A single tyrosine stands among leucines on one helix of the serine/threonine-protein kinase RsbW, from Pseudomonadota. With a neighbouring acidic helix and a long loop, it forms the site considered here for an antibody Fv. Every structure and every effect on binding below comes from computation, not experiment.

Target: MLIRLIVPGEYARVEDLNASLEAVLNRHGMARAIRDDVRLIVEELASNAIDYGGEPAAGTAQHELSVDISIEDGLLHLEFRDTGAPFDPLSAPEPDIDADIRDRAIGGLGVYLIRQLAHRIAYQRIDACNVLRVSLRIPQPESEP

Starting Fv: VH: QVQLVQSGAEVKKPGSSVKVSCKASGGRSRKLAVSWVRQAPGQGLEWMGWIILGRDMKNYAQKFQGRVIITADESSNTAYMELNSLKSEDTAVYYCAKIQVFGDPGDPDDEGVALSIWGQGTMVTVSS VL: DIVLTQTPLSLPVSLGDQASISCRSSQSHLDSDEENNFHWYLQKPGQSPKLLIYKISNRFSGVPDRFSGSGSGTDFTLKISRVEAEDLGVYFCSQVIKIFQLTFGAGTKLELK

In silico complex, binder last:
């Protein structure tokens, strides 16, 4: 595990989270492209957790967000957790669309972008937390014949 | 339903700038994403860039990189497109359009992105 | 850079005719996600473009069932089973390329003979 960060589930704290992640990733030699991808992912997941998280889970004093980063086999593994009410951002329908196409409208552009960037992405509800796991390919130095 | 209302027509001199607004109603501002597209008289559609309101996440078409600035004001649910160093070739109708993701929740590879709702357009005329 | 080639560029018709418009992507290796990002728009005279068909074959809200879309790989077709006066205008295909880029075909003008 490279780092684990925990902040209160507040918009003002999301930049603190992103700034800390960027500093750590930069110190470990992650290219700007992957640091930008991590920022995009954390911003989208954090805003979903804050917007849709509701009251904290039983036994917690406040809504918390946590990010775990690890690197293994050329992949960056990001685990995002929040203590809010159950919410799967990967399956959320678009509420502002016509009823005849509502079942086919999924999420916003932000979640779509995460799916396009991710090598793997999965949601699970574990121990009263929403857990979202994302893996990203780490660019290797170009080695063309 | 989301509706997009754009600012009125503008007449500009070469070398100046224009800023077109696109106000959304009936939608959630944090999830709203808009794209800017222009159409010169008698010509086709040309994509310029997009923004996600509330996240300051944006992308520009290569042709306009360095001349276009796309911004948003989350509190007013309004997106803006500013085009700098105007030339007569920039005379066009400028559209904003809502970006909509479509898919099947049971099939994560079955998704697409289209421009579902368009603003009425803003005519920008660049002439000396 | 990806180019969408529409044919024909102008399609003269009589009311009641069947019409067929083609769009071909210059990209020779499309992922399934890129095929699903193929759409059709209609711009009627004096109006903004409107979404007609999304994801190859799905009619957007309010689009009559005389419109149908099909295709796979790099070749896509829009068909109108019986052209009505309200169908006249310019039809654009589009593709979302890579993560965040949109491109349009040059358009096909459907007009009366």
């Amino acid at each position: 595990m490279l780092i684990r960060l925990i902040v209160p589930g507040e918009y003002a704290r999301v930049e603190d989270l992103n700034a800390s992640l960027e500093a750590v990733l930069n110190r470990h030699g992650m290219a700007r492209a992957i640091r930008d991808d991590v920022r995009l992912i954390v911003e989208e997941l954090a805003s979903n957790a804050i917007d849709y998280g509701g009251e904290p889970a039983a036994g917690t004093a406040q809504h918390e967000l946590s990010v775990d980063i690890s690197i293994e086999d050329g992949l960056l593994h990001l685990e995002f957790r929040d203590t809010g009410a159950p919410f799967d951002p990967l399956s959320a329908p678009e509420p502002d669309i016509d009823a005849d196409i509502r079942d086919r409208a999924i999420g916003g552009l932000g979640v779509y972008l995460i799916r396009q960037l991710a090598h793997r992405i999965a949601y699970q509800r574990i121990d009263a937390c929403n857990v979202l796991r994302v893996s990203l390919r780490i660019p290797q130095p170009e080695s063309e014949p | 339903q989301v509706q997009l209302v754009q600012s009125g027509a503008e007449v500009k001199k070469p070398g100046s700038s224009v800023k077109v607004s696109c106000k959304a109603s009936g939608g959630r501002s944090r999830k709203l994403a808009v794209s800017w597209v222009r159409q010169a008289p008698g010509q086709g559609l040309e994509w310029m860039g997009w923004i996600i309101l509330g996240r300051d996440m944006k992308n520009y078409a290569q042709k306009f990189q360095g001349r276009v600035i796309i911004t948003a004001d989350e509190s007013s649910n309004t997106a803006y497109m500013e085009l700098n160093s105007l030339k007569s070739e920039d005379t066009a109708v400028y559209y904003c359009a809502k970006i909509q993701v479509f898919g099947d929740p049971g099939d994560p590879d079955d998704e697409g992105v289209a421009l579902s709702i368009w603003g009425q357009g803003t005519m920008v005329t660049v002439s000396s | 850079d990806i180019v969408l080639t529409q044919t024909p560029l102008s399609l003269p018709v009589s009311l009641g005719d069947q019409a067929s418009i083609s769009c071909r992507s210059s990209q020779s290796h499309l992922d399934s996600d890129e095929e699903n990002n193929f759409h059709w728009y209609l711009q009627k005279p004096g109006q903004s473009p409107k979404l007609l068909i999304y994801k190859i074959s799905n009619r957007f809200s309010g689009v009559p069932d005389r419109f149908s879309g099909s295709g796979s790989g790099t070749d896509f077709t829009l068909k109108i089973s019986r052209v009505e006066a309200e169908d006249l205008g310019v039809y654009f295909c589009s593709q979302v390329i890579k993560i965040f880029q949109l491109t349009f075909g040059a358009g096909t003008k459907l007009e009366l003979k």

Antibody residues carry H: or L: for heavy or light chain and are numbered sequentially along each; unprefixed residues are the target's. Each variant is compared with the parent, the best design so far.

Problem: What does H:Met57Tyr, in CDR-H2, do?

Solution: The modelled interaction gets stronger, and this variant becomes the parent. Methionine lies against Leu40. Tyrosine keeps that contact, reaches Asp36 and hydrogen-bonds to Asp37, while the pose shifts. A ring tipped with a hydroxyl plausibly suits a leucine bordered by acids.

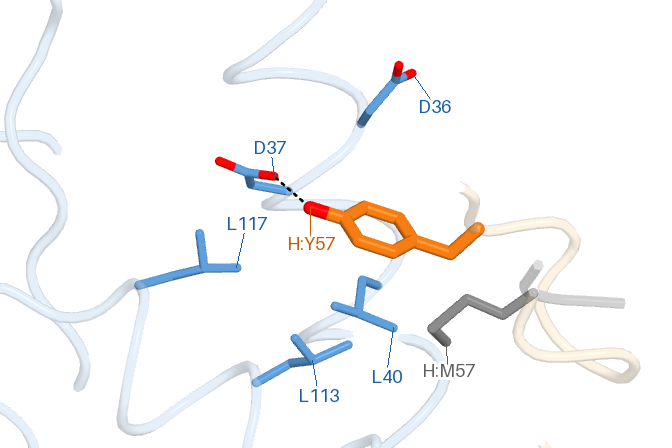
H:Met57Tyr near Asp36, Asp37 and Leu40, with the old side chain gray, the new one orange and target residues blue. Dashes in these pictures mark polar contacts in a single prediction; the text goes by what most predictions agree on, which may be fewer bonds.

Problem: What follows from H:Trp50Met in CDR-H2 with H:Phe102Lys, H:Asp104Gln and H:Pro105Gln in CDR-H3?

Solution: The modelled interface deteriorates sharply, so the parent stays. There, H:Trp50 touches Leu113 and H:Pro105 touches Pro93, while the other two only graze the loop. The variant cannot be placed reliably. Losing the large ring or rigid proline may matter, but no edit can be singled out.

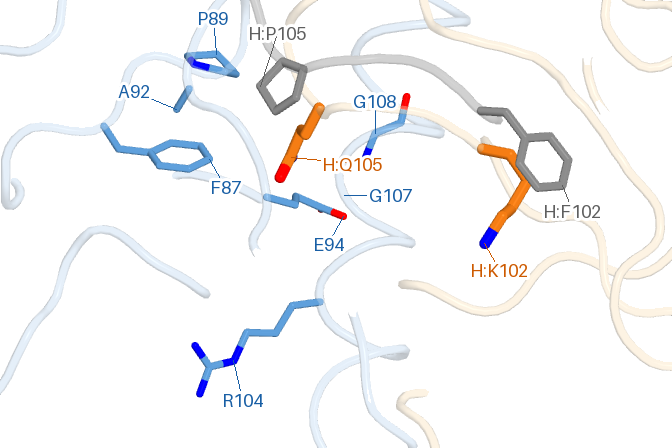
H:Pro105Gln and H:Phe102Lys, with Ala92, Glu94 and Arg104.

Problem: How do H:Ala33Leu, H:Phe102Leu, H:Pro105Gly and L:Ser61Gly fare together?

Solution: Predicted affinity holds level, and none is kept. In a shifted pose, H:Leu33 adds Leu113 to alanine's Leu109 contact and H:Leu102 meets Asp103. H:Gly105 gives up Pro93, L:Gly61 stays marginal, and the H:Glu111 salt bridge to Arg115 disappears. Gains and losses may cancel.

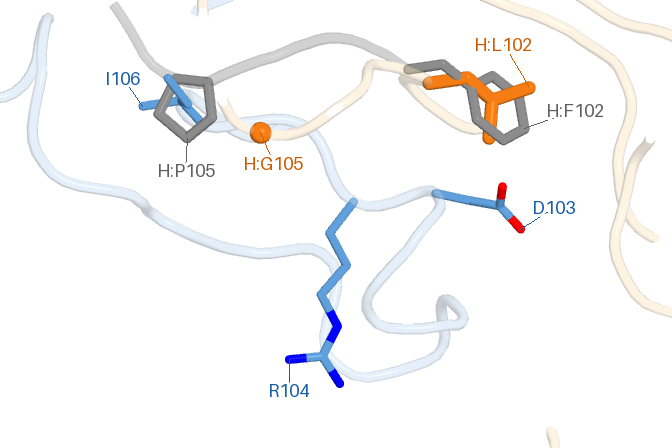
H:Pro105Gly and H:Phe102Leu near Asp103, Arg104 and Ile106, with the old binder laid onto the new pose.

Problem: What happens with H:Arg55Tyr, in CDR-H2?

Solution: The modelled interaction is essentially unchanged, and arginine stays. It lies along Leu40 and Glu43, forms a salt bridge with Glu44 and hydrogen-bonds to Ser47. Tyrosine covers Leu40 and both glutamates and hydrogen-bonds to Glu44, suggesting that positive charge is optional here.

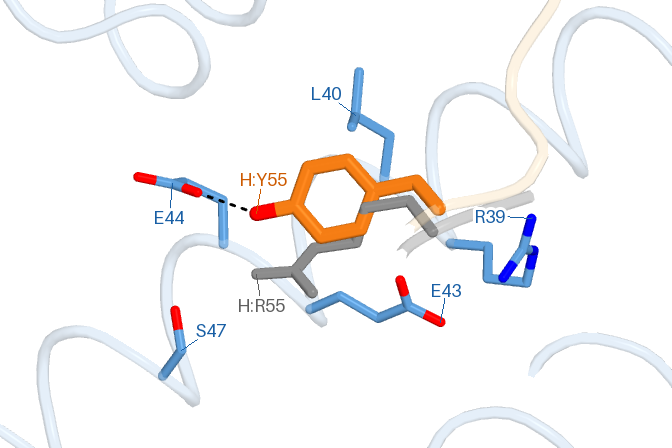
H:Arg55Tyr beside Leu40, Glu43, Glu44 and Ser47.

Problem: And H:Ile99Ala, at the base of CDR-H3?

Solution: This edit is predicted to impair binding and is dropped. Isoleucine rests against Leu109, which alanine scarcely reaches. H:Trp50 and H:Val113 pick up that leucine, but H:Tyr57 loses its Asp37 hydrogen bond. Hydrophobic bulk here probably helps seat the wider interface.

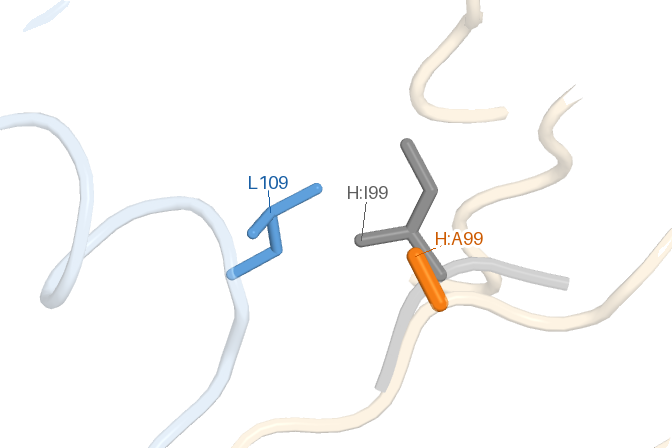
H:Ile99Ala beside Leu109.

Problem: What comes of combining H:Gly27Lys, H:Gly103Arg, H:Gly106Leu and L:Phe100Leu?

Solution: Predicted affinity hardly moves, and the parent remains. The glycines only skim the target; of their replacements, just H:Arg103 finds a steady partner, Gly107. In CDR-L3, leucine keeps Leu113 but loses phenylalanine's contacts with Leu109 and Tyr112. The pose shifts, bringing H:Asp109 into a salt bridge with Arg115, which may offset the losses.

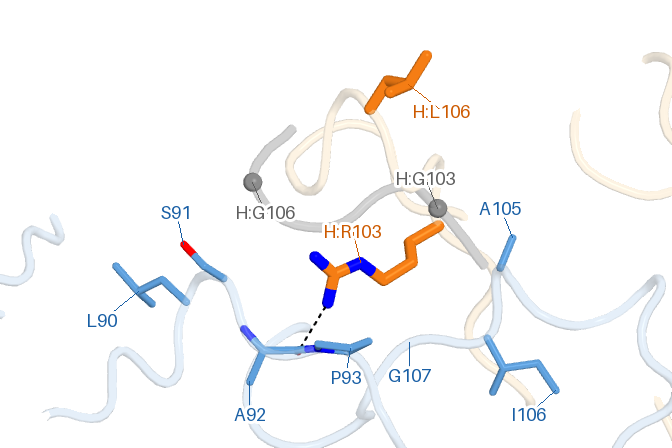
H:Gly103Arg and H:Gly106Leu, with the loop residues Leu90, Ser91, Ile106 and Gly107.

Problem: What does L:Ile99Val change in CDR-L3?

Solution: The modelled interface is about as good as before, and isoleucine stays. It has no steady contact in this parent, and valine merely brushes Leu113 and Leu117, so little seems to be at stake.

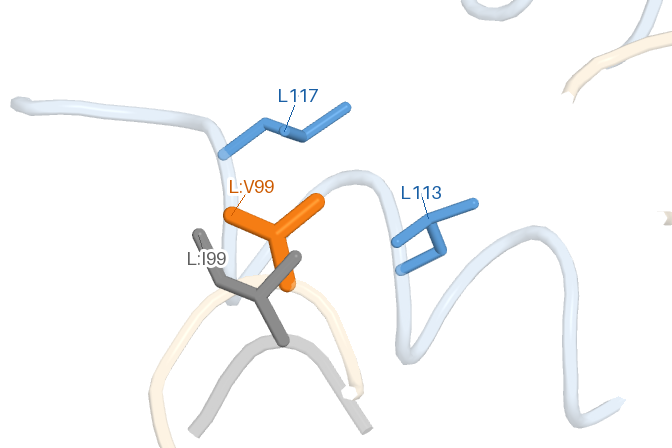
L:Ile99Val near Leu113 and Leu117.

Problem: What is the effect of L:Phe60Gly, just past CDR-L2's turn?

Solution: No real change in binding is predicted, and the edit is set aside. The ring leans on Asp103, whereas glycine holds no contact. A nonpolar ring against a charged loop residue presumably contributes little.

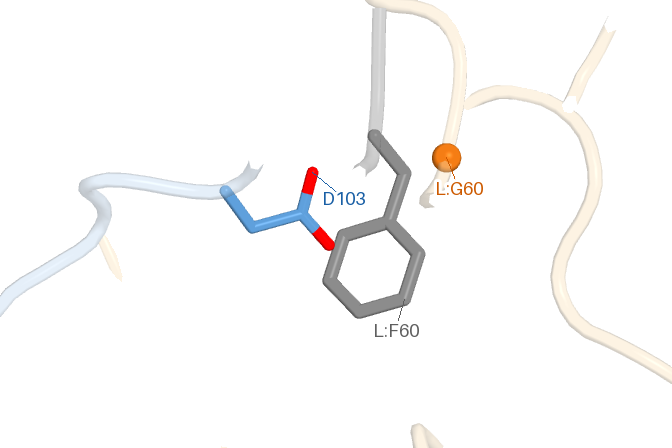
L:Phe60Gly near Asp103.

Problem: How does H:Ala33Gly, in CDR-H1, fare?

Solution: Predicted affinity increases, giving a new parent. Alanine touches Leu109, while glycine only just reaches it, so the local contact does not explain the gain. Elsewhere, H:Val2 meets Asp98, L:Ser61 meets Asp100 and H:Lys98 forms a salt bridge with Asp96. Perhaps the antibody settles differently against the loop.

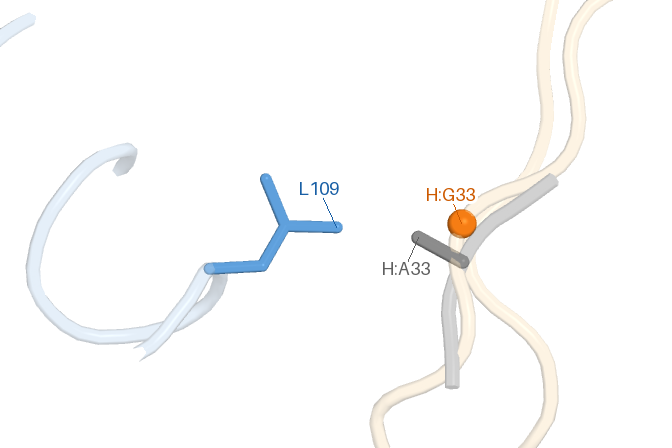
H:Ala33Gly beside Leu109.

Problem: What about H:Asp56Ser, in CDR-H2?

Solution: The modelled interaction gets weaker, so aspartate stays. It has no steady target contact, whereas serine hydrogen-bonds to Glu43. However, H:Arg55 loses Leu40, H:Tyr57 loses its bond to Asp37, and H:Lys31 trades a Glu94 salt bridge for a hydrogen bond to Asn48. Aspartate may hold its neighbours in position.

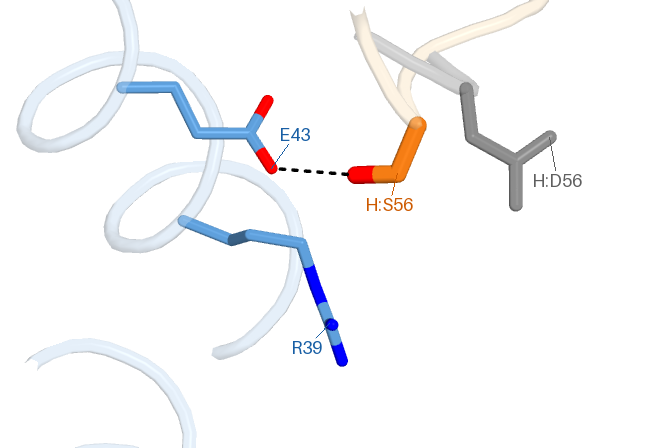
H:Asp56Ser near Arg39 and Glu43.

Problem: What does H:Arg55Tyr do now that the parent carries H:Gly33?

Solution: Predicted affinity again stays level, and the edit is not kept. As before, a hydrogen bond replaces the Glu44 salt bridge. H:Lys31 takes over bonding to Ser47 while L:Ser61 releases Asp100, apparently an even exchange.

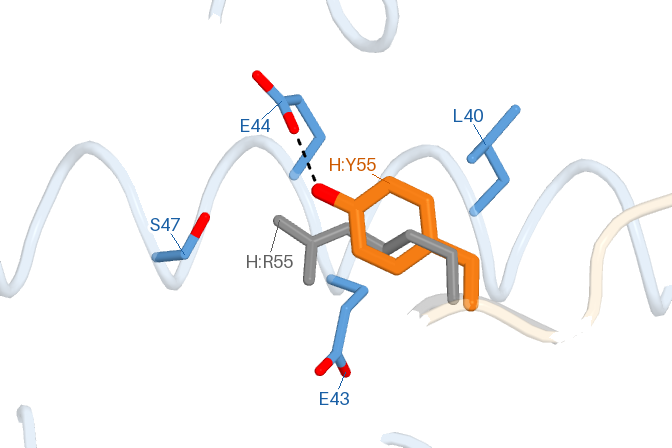
H:Arg55Tyr with Leu40, Glu43, Glu44 and Ser47.

Problem: What results from the reversion H:Tyr57Met?

Solution: It is predicted to impair binding severely, and tyrosine stays. Methionine touches Leu40 and Leu113 but abandons Asp36 and Asp37, hydrogen bond included. H:Ile52 also loses Leu113. Nonpolar contact alone seems insufficient at this position.

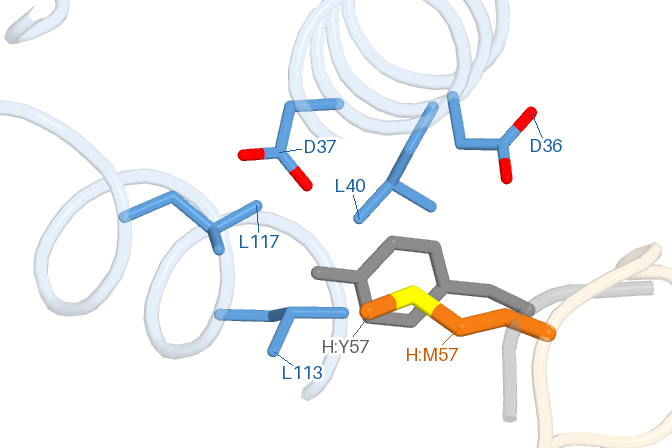
H:Tyr57Met among Asp36, Asp37, Leu40 and Leu113.

Problem: How does L:Ser61Glu, at the end of CDR-L2, compare?

Solution: The modelled interface neither improves nor deteriorates appreciably, and serine remains. It hydrogen-bonds to Asp100 and, through backbone, to Asp103; glutamate only grazes Arg102. Salt bridges from H:Lys31 and H:Lys98 to the loop also vanish. These loop contacts may therefore be worth little.

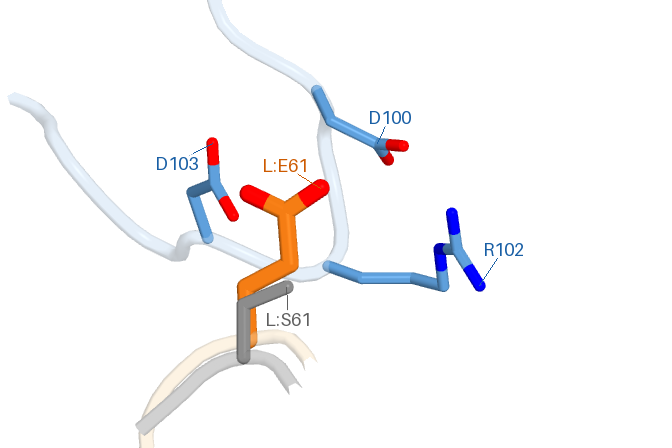
L:Ser61Glu near Asp100, Arg102 and Asp103.

Problem: What does H:Arg28Lys do in CDR-H1?

Solution: Predicted binding is much the same, so the parent stands. Arginine hovers near Glu94 and Asp98, while lysine settles against Ile97. The charge is conserved, and neither side chain appears to be an anchor.

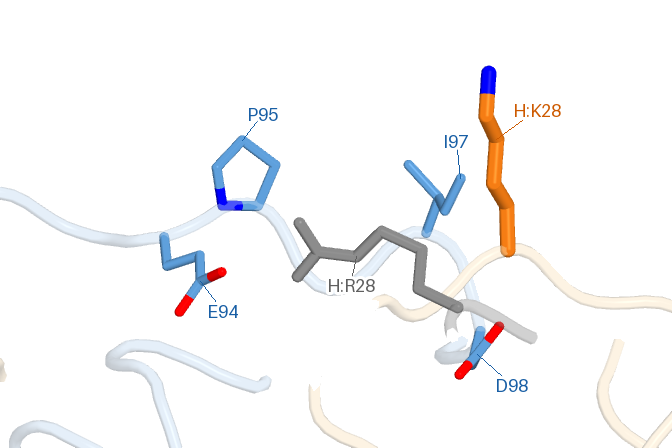
H:Arg28Lys near Glu94, Ile97 and Asp98.

Problem: What happens when H:Arg55Tyr, L:Ser61Glu, L:Val96Ile and L:Phe100Leu come together?

Solution: The modelled interface improves, and all four are kept. H:Tyr55 again hydrogen-bonds to Glu44, and L:Glu61 gives up serine's bonds to the loop. L:Leu100 retains Leu113 but leaves Tyr112, and neither residue at L:96 has a steady contact. Elsewhere, H:Arg30 gains a salt bridge with Glu43, H:Lys31 bonds to Asn48 and H:Pro105 reaches Ala92. The first two edits are neutral alone and the others are never tested alone, so the credit belongs to the combination.

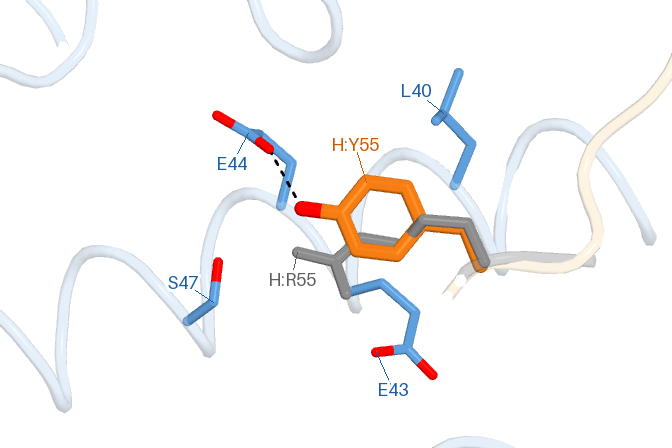
H:Arg55Tyr against Leu40, Glu43, Glu44 and Ser47.

This variant is the best overall, with a confidently modelled interface and predicted binding far stronger than at the start. It carries H:Ala33Gly, H:Arg55Tyr, H:Met57Tyr, L:Ser61Glu, L:Val96Ile and L:Phe100Leu.

Final Fv: VH: QVQLVQSGAEVKKPGSSVKVSCKASGGRSRKLGVSWVRQAPGQGLEWMGWIILGYDYKNYAQKFQGRVIITADESSNTAYMELNSLKSEDTAVYYCAKIQVFGDPGDPDDEGVALSIWGQGTMVTVSS VL: DIVLTQTPLSLPVSLGDQASISCRSSQSHLDSDEENNFHWYLQKPGQSPKLLIYKISNRFEGVPDRFSGSGSGTDFTLKISRVEAEDLGVYFCSQIIKILQLTFGAGTKLELK

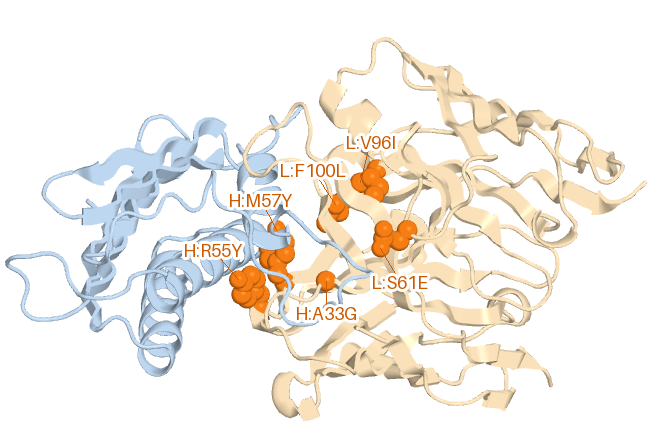
The final complex, with the target pale blue, the binder pale orange and side chains that differ from the start as orange spheres.

What, then, does RsbW want? The predictions favor hydrophobic cover for Leu109 and Leu113, supplied by H:Ile99, H:Val101, H:Trp50, H:Ile52 and L:Leu100. Beside them, Tyr112 meets H:Val113 and hydrogen-bonds to L:Asn37, while acidic H:Glu111 pairs with Arg115, though these contacts are not tested individually.

On the acidic helix, they favor side chains that both cover Leu40 and donate a hydrogen bond: tyrosine at H:57 above all, and tyrosine or arginine at H:55. Basic H:Arg30 and H:Lys31 complement Glu43 and Glu44. Glycine is preferred to alanine at H:33, while the loop-facing positions H:28, L:60 and L:61 appear tolerant.

The predictions argue against methionine at H:57, shrinking H:Ile99, exchanging H:Asp56 for serine despite its new bonds, and replacing H:Trp50 together with several CDR-H3 residues.